Engineer: The target is YALI0D11125p from Yarrowia, possibly just one domain of it: MSFPTTPRINSGLLGDFYGKTVRIIGKVESQDGEIVNLDANGPVKVKSDGSDYVVGHFYEVVGKVEGSDQIVGLTATDFGENINPEQVKKLVGYCQKFPSVFGEA

The starting minibinder is: QKVEEVELEFSPEDEESARTEVKKAVEEVEGSEVEEIVIVPPDGRYIVVVKVKKGNKEIYYALEFKDGKKVVKAFRVVENQ

The predicted pose of the binder on its target:
Amino acid sequence: MSFPTTPRINSGLLGDFYGKTVRIIGKVESQDGEIVNLDANGPVKVKSDGSDYVVGHFYEVVGKVEGSDQIVGLTATDFGENINPEQVKKLVGYCQKFPSVFGEA
Amino acid sequence: QKVEEVELEFSPEDEESARTEVKKAVEEVEGSEVEEIVIVPPDGRYIVVVKVKKGNKEIYYALEFKDGKKVVKAFRVVENQ
């Protein structure tokens, strides 16, 4: 149905997913050209295609992990401002607990 | 861990309504109180995990849906303690 096939992770999991496509929900802290700085329970840099992100909004970014702190963004969805980061952290925990339901690398 | 697909019906209009309706729907099916509900993102689309403790089992519902009345396919996951 509409469950993602791509694992949801956060900053602390980047090292486990090198070379993999992942989903990250995070709040945009700043954008410097093509580099978008997300907070996803820690820092994540997104190399974008130059699209503008709204600072202070949460996004779900689908991207490929290319470093210990960086992904190359493939798509991004604006989730707005009304997201509780502690709920996102718990969601990531459940996504890792149940990969057969939420998606695997 | 045992996973099955089930159907639930919802009519949420915002995050507060979404949380309440999901809680109610799962409690009616399981006959036990919801222990935890995680909901992301609330702005018209919802990614939801519900946890219920039922005896020596932990039961989880994983679902995604949008605002409006829907019959939603969910994954029900059972773990024994």

All structures and binding outcomes here are predictions from modelled complexes, not measurements.

What does swapping binder Ile37 to Thr do to binding?

Analyst: It impairs predicted binding. Both side chains sit on strand 2 and only graze target Gln87. Binder Val40 loses its contact with target Ile83, so the cost may be indirect.

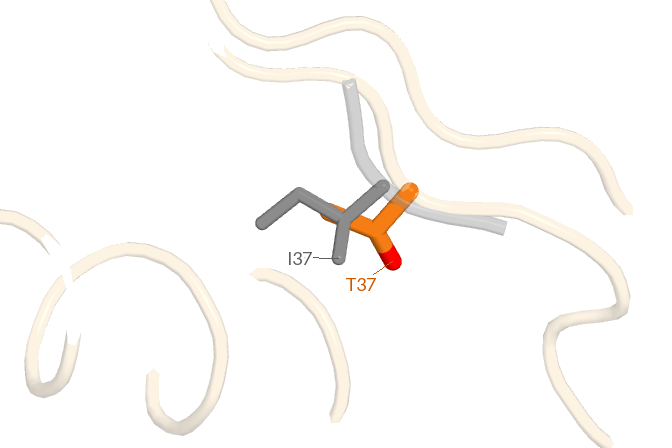
Ile37 to Thr, with the old side chain gray and the new one orange; target residues, blue in these close-ups, are too distant to appear. Only one of the repeated predictions is pictured each time, with dashes for its possible hydrogen bonds; the description keeps to bonds found in a majority of the models.

Engineer: Would Glu36 to Pro be preferred over the working design?

Analyst: No, the working design is predicted to bind far better. Glu36, on strand 2, forms a salt bridge with target Lys90 and a hydrogen bond with target Tyr94. Proline can make neither and may distort the strand. The variant has no reliable placement on the target.

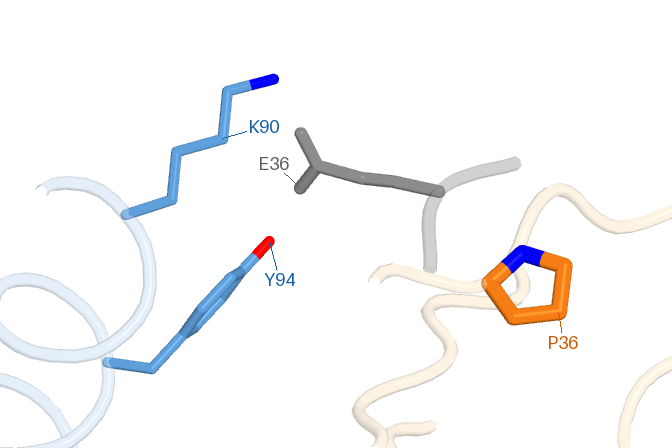
Glu36 to Pro, laid onto the earlier pose, with target Lys90 and Tyr94.

Engineer: Would you expect Glu36 to Trp to destabilise the complex?

Analyst: Yes, it is likely much less stable. Tryptophan rests against target Tyr94, but both polar links vanish, and binder Val38, Val40 and Tyr60 each lose a contact. Bulk seems a poor substitute for the carboxylate.

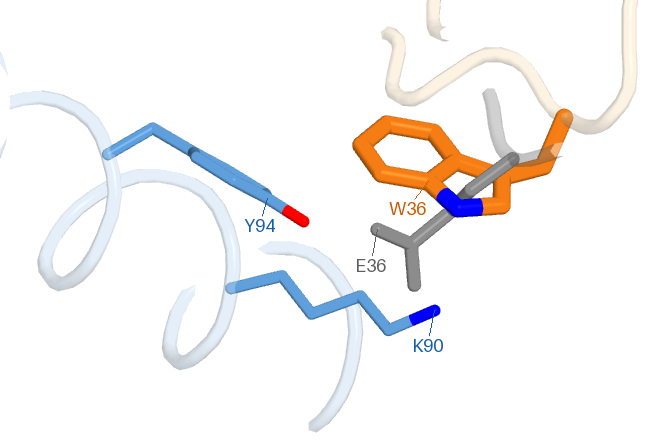
Glu36 to Trp, with target Lys90 and Tyr94.

Engineer: Is Leu63 to Asp enhancing, neutral or detrimental for affinity?

Analyst: Detrimental, in the prediction. Leu63, on strand 4, brushes target Phe3, while aspartate holds no lasting contact. The binder shifts, gaining some contacts but losing those from its Gln1, Val3 and Val40 to target Phe98, Val101 and Ile83. A charge here may unsettle the sheet.

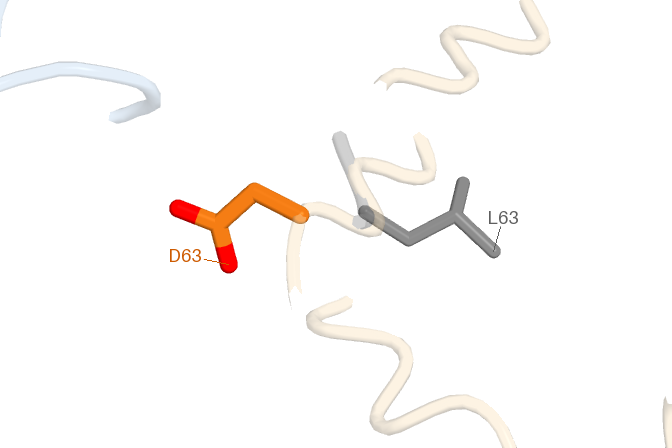
Leu63 to Asp, with the old binder laid onto the new pose and no target residue close enough to draw.

Engineer: Does Arg45 to Phe make a better binder?

Analyst: No, it is predicted to be worse. Arg45, on strand 3, only skims target Phe79, and the new ring finds no stable partner. So small a change in contacts doesn't explain the loss.

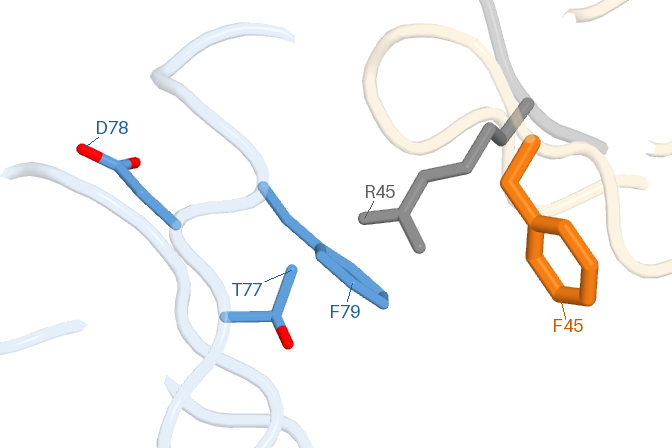
Arg45 to Phe, with target Thr77, Asp78 and Phe79.

Engineer: How does Ile39 to Glu affect binding?

Analyst: It leaves predicted binding about the same. This strand 2 residue hydrogen-bonds to target Gln87 through its backbone, which glutamate also does. Elsewhere, gains at target Phe3 may offset losses at target Ile83 and Leu91.

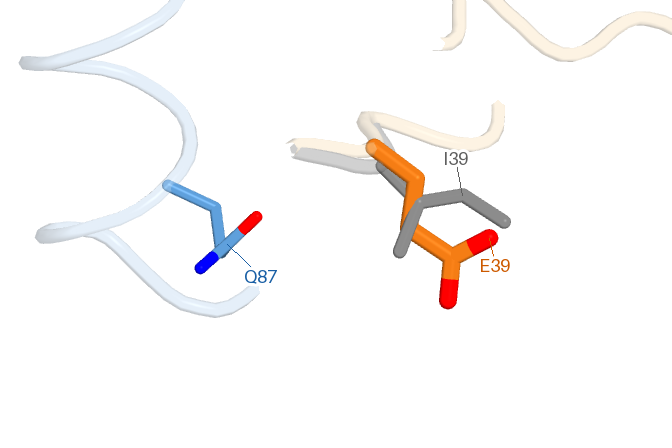
Ile39 to Glu, with target Gln87.

Engineer: Would you choose Pro42 to Gly over the working design?

Analyst: Yes, it is predicted to bind better, and it becomes the working design. At the end of strand 2, proline grazes target Ile83 and glycine grazes target Phe79. Neighbouring binder Asp43 now settles against target Thr77 and Phe79, perhaps because the backbone can bend more freely.

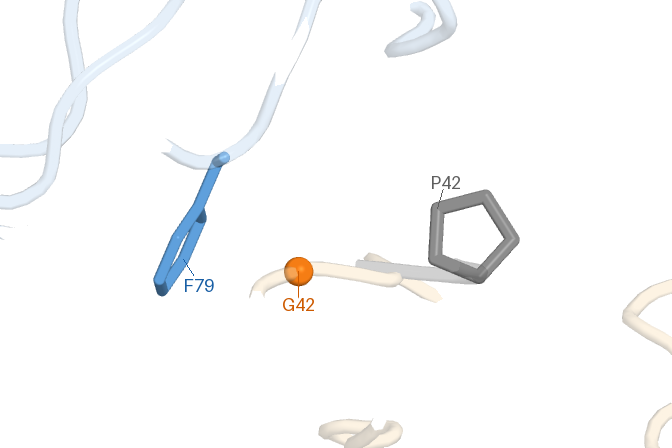
Pro42 to Gly, with the old binder laid onto the new pose, beside target Phe79.

Engineer: Should Val38 to Arg destabilise the complex?

Analyst: Yes, severely, by prediction. Val38, on strand 2, nestles among Gln87, Lys90, Leu91 and Tyr94 of a target helix. Arginine is probably too long and too charged for that niche, and no convincing binding arrangement emerges.

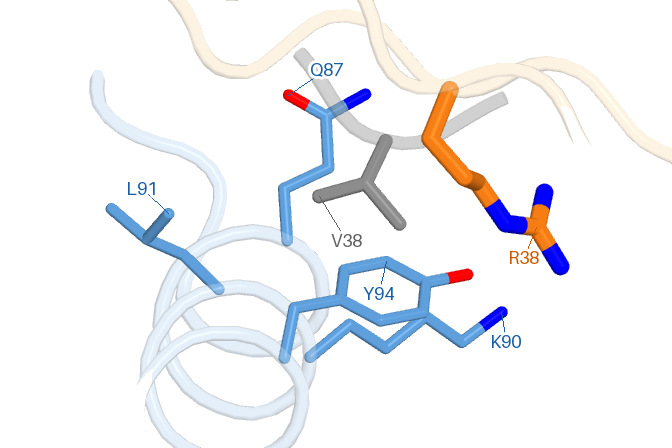
Val38 to Arg, with target Gln87, Lys90, Leu91 and Tyr94.

Engineer: How would you classify Ile47 to Met?

Analyst: Neutral for predicted affinity, so isoleucine stays. From strand 3, it touches target Arg8 and Leu91. Methionine keeps Leu91 and reaches target Ile25 and Phe79, but leaves Arg8, whose salt bridge with binder Glu64 also goes. The trade appears even.

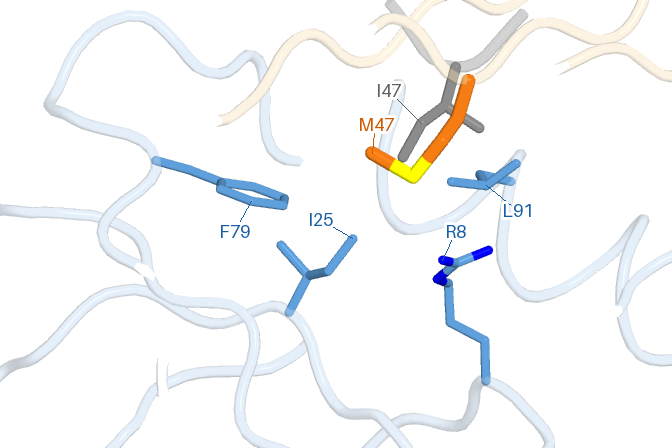
Ile47 to Met, with target Arg8, Ile25, Phe79 and Leu91.

Engineer: Is the binder any better with Val38 to Gln?

Analyst: No, it is predicted to be far worse, with no dependable pose. Glutamine is uncharged yet fails like arginine, suggesting that the niche beside target Leu91 and Tyr94 needs something compact and nonpolar.

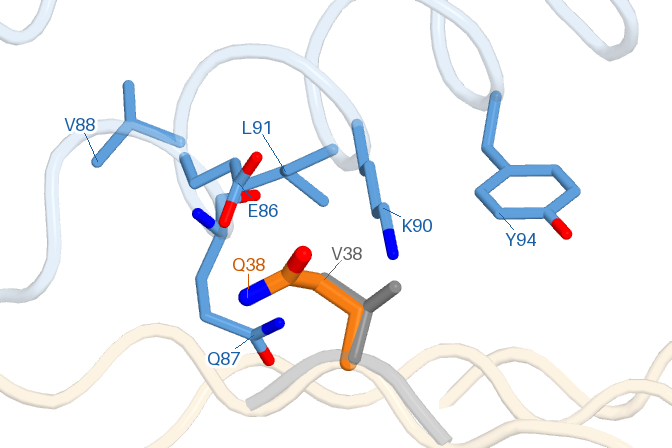
Val38 to Gln, laid onto the earlier pose, with nearby target residues including Gln87, Lys90, Leu91 and Tyr94.

Engineer: What happens with Gln1 to Leu, Glu36 to Leu and Glu79 to Ile together?

Analyst: They impair predicted binding. Binder positions 1, at the chain's start, and 79, on strand 5, still touch target Phe98. But the salt bridges to target Lys90 and Lys97 disappear, as does the hydrogen bond to target Tyr94. Losing these polar links is a plausible cause, though no single swap can be blamed.

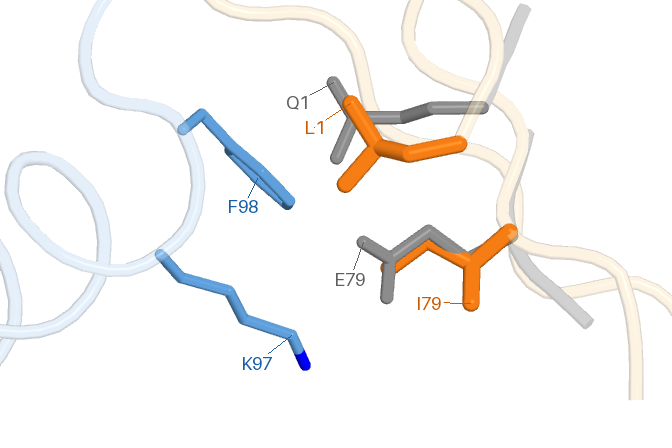
Glu79 to Ile and Gln1 to Leu, with target Lys97 and Phe98.

Engineer: Would Ile39 to Val be preferred for engaging the target?

Analyst: No, neither design is predicted to bind better. The backbone hydrogen bond to target Gln87 persists. Binder Arg19 adds another to the same residue, with no evident benefit.

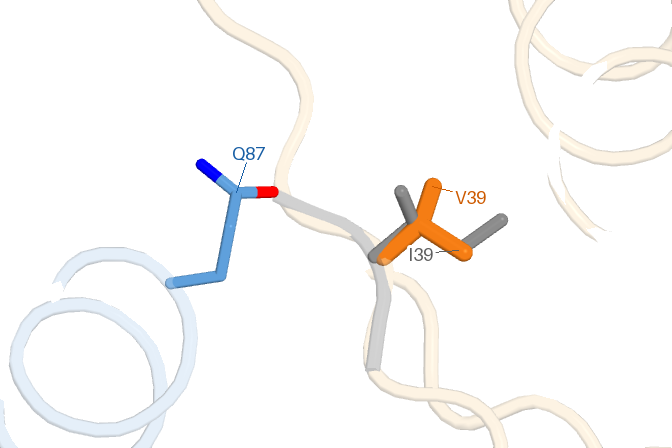
Ile39 to Val, with target Gln87.

Engineer: Would Glu15 to Gln, Val40 to Phe and Val77 to Leu together destabilise the complex?

Analyst: Yes, it is likely destabilised. Binder residue 15, in a loop, loses a faint contact with target Asn82, while Leu77, on strand 5, adds target Val101. On strand 2, Phe40 gains target Ile25 and Phe79 but leaves Gln87. Binder Asp43 and Ile47 each lose a contact, and Glu64 its salt bridge. The ring may crowd its neighbours, but the swaps can't be separated.

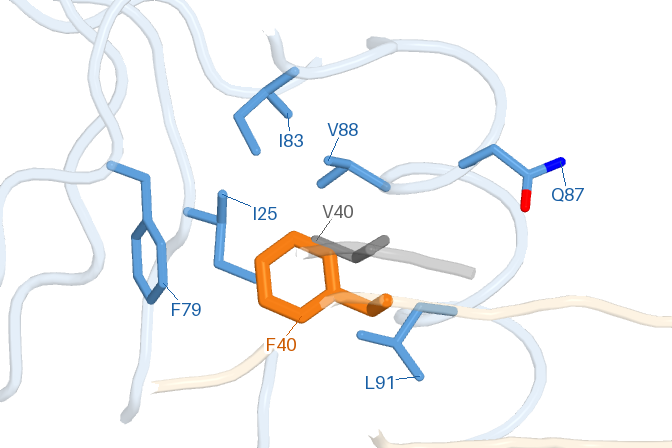
Val40 to Phe, with target Ile25, Phe79, Ile83, Gln87, Val88 and Leu91.

Engineer: Is Ile39 to Phe enhancing, neutral or detrimental?

Analyst: Neutral, as modelled. The hydrogen bond to target Gln87 again survives. With acidic, small and aromatic replacements all tolerated, the backbone seems to be what counts here.

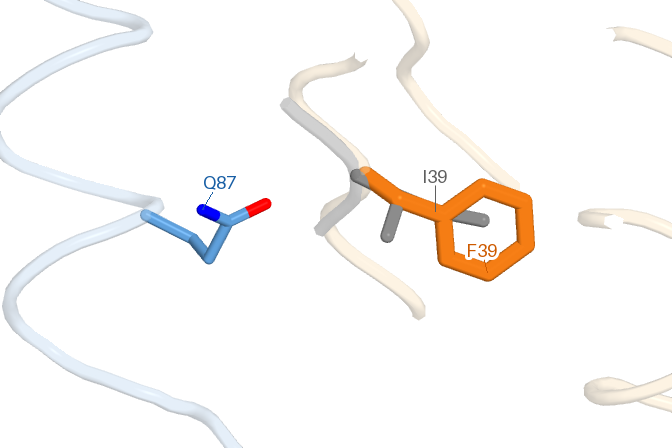
Ile39 to Phe, with target Gln87.

Engineer: Does Val40 to Ile make a better binder?

Analyst: Yes, by prediction, and it joins the working design. Isoleucine keeps target Ile83, Gln87 and Val88 and trades Leu91 for Phe79, which binder Ile47 now touches too. One extra carbon probably fills this hydrophobic patch more snugly.

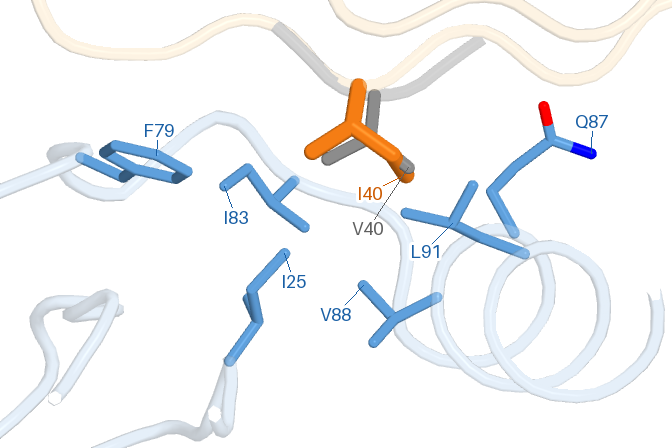
Val40 to Ile, with target Ile25, Phe79, Ile83, Gln87, Val88 and Leu91.

Engineer: With Ile40 in place, what does Ile47 to Met do?

Analyst: It now impairs predicted binding. Of isoleucine's target partners, Arg8, Phe79 and Leu91, methionine retains only Phe79. Binder Ile40 regains target Leu91 but loses Phe79 and Ile83. The same swap was neutral beside Val40, so these two positions probably share space.

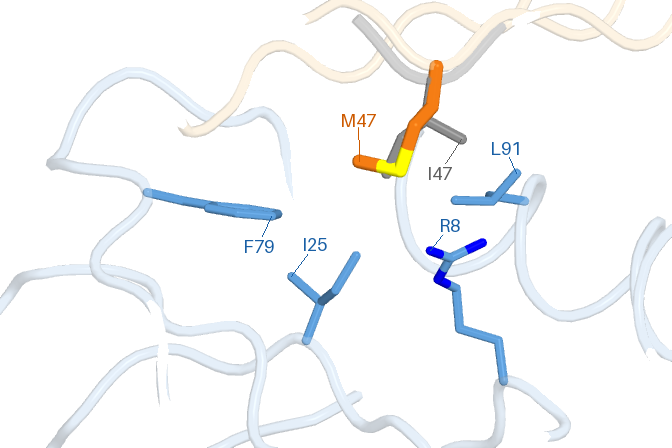
Ile47 to Met, with target Arg8, Ile25, Phe79 and Leu91.

Engineer: Would Ile37 to Ala, Ile39 to Val and Val77 to Ile together be preferred over the working design?

Analyst: Yes, this design is predicted to bind better, and all three carry forward. Binder positions 37 and 39 meet target Gln87 as before, while Ile77 holds target Phe98 and adds Val101. Binder Glu36 gains packing against target Lys90, although binder Ile40 leaves target Phe79. Fuller packing at 77 may help, but it isn't isolated.

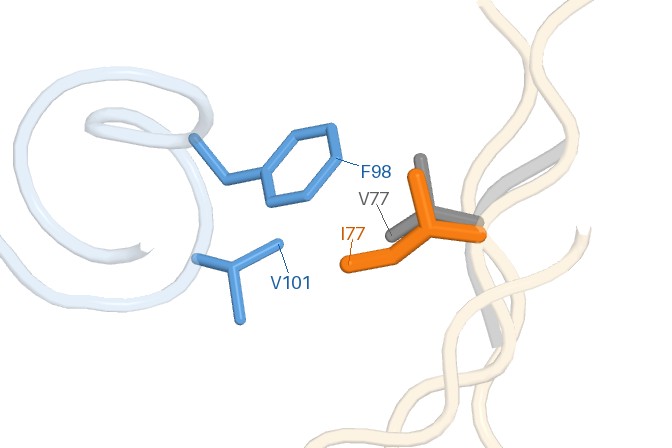
Val77 to Ile, with target Phe98 and Val101.

Engineer: Would you expect Gln1 to Asn to destabilise the complex?

Analyst: No, stability likely stays about the same, and glutamine remains. The shorter side chain only just reaches target Phe98, suggesting this terminal contact contributes little.

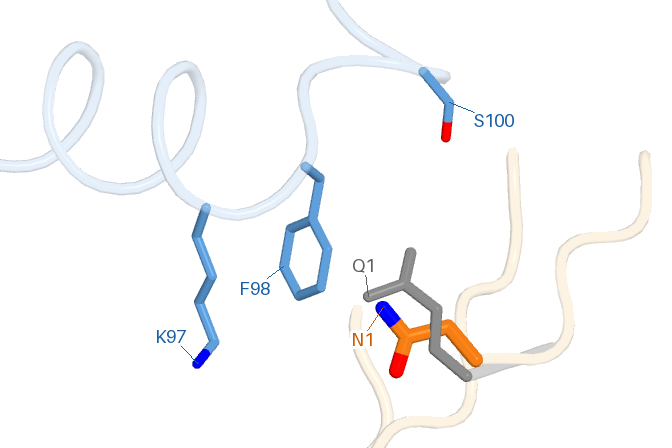
Gln1 to Asn, with target Lys97, Phe98 and Ser100.

Engineer: How would you classify Phe75 to Val?

Analyst: Strongly detrimental to predicted affinity. From strand 5, the ring spans target Met1, Phe3 and Val101, whereas valine reaches only Phe3. Binder Ile47 and Glu64 also lose their hold on target Arg8. The large ring seems to anchor this side of the interface.

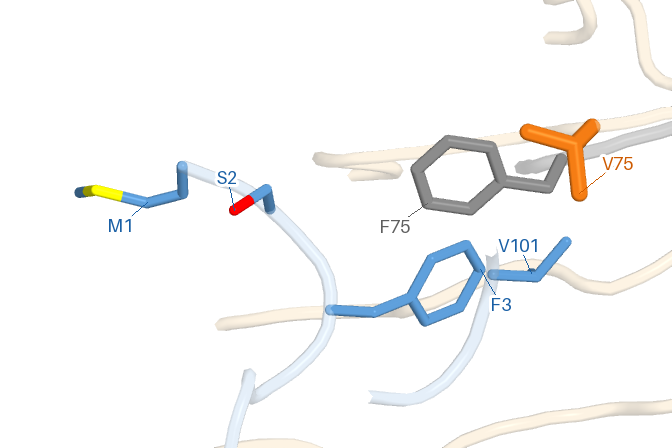
Phe75 to Val, with target Met1, Ser2, Phe3 and Val101.

Engineer: Which design is best overall?

Analyst: The one carrying Ile37 to Ala, Ile39 to Val, Val40 to Ile, Pro42 to Gly and Val77 to Ile. It has a confidently modelled interface and is predicted to bind far better than the start: QKVEEVELEFSPEDEESARTEVKKAVEEVEGSEVEEAVVIPGDGRYIVVVKVKKGNKEIYYALEFKDGKKVVKAFRIVENQ

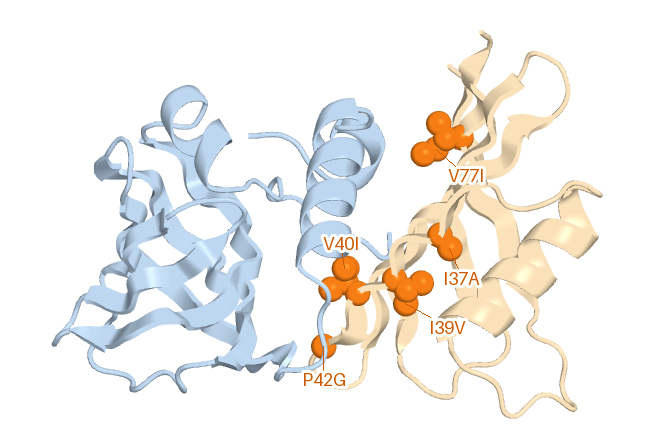
The final complex, with the target pale blue, the binder pale orange and the side chains that differ from the start as orange spheres.

Engineer: So what does this target want from a binder?

Analyst: The predictions favor a sheet with closely fitted nonpolar side chains and acidic ones at its edges. On the binder, that means compact Val38 against target Leu91 and Tyr94, Ile40 against target Ile83 and Val88, and Ile47 beside it. Binder Phe75 supplies a large ring for target Met1, Phe3 and Val101, with Ile77 plausibly helping at target Phe98. Binder Glu36 pairs with target Lys90 and Tyr94, while binder Glu64 and Glu79, never changed alone, meet target Arg8 and Lys97. Glycine is favored at binder position 42, and 39 tolerates varied side chains.

The predictions argue most strongly against long polar residues at binder position 38, replacing Glu36 or shrinking Phe75. They also disfavor Met47 beside Ile40, and Thr37, Phe45 or Asp63, even though those last positions hardly touch the target.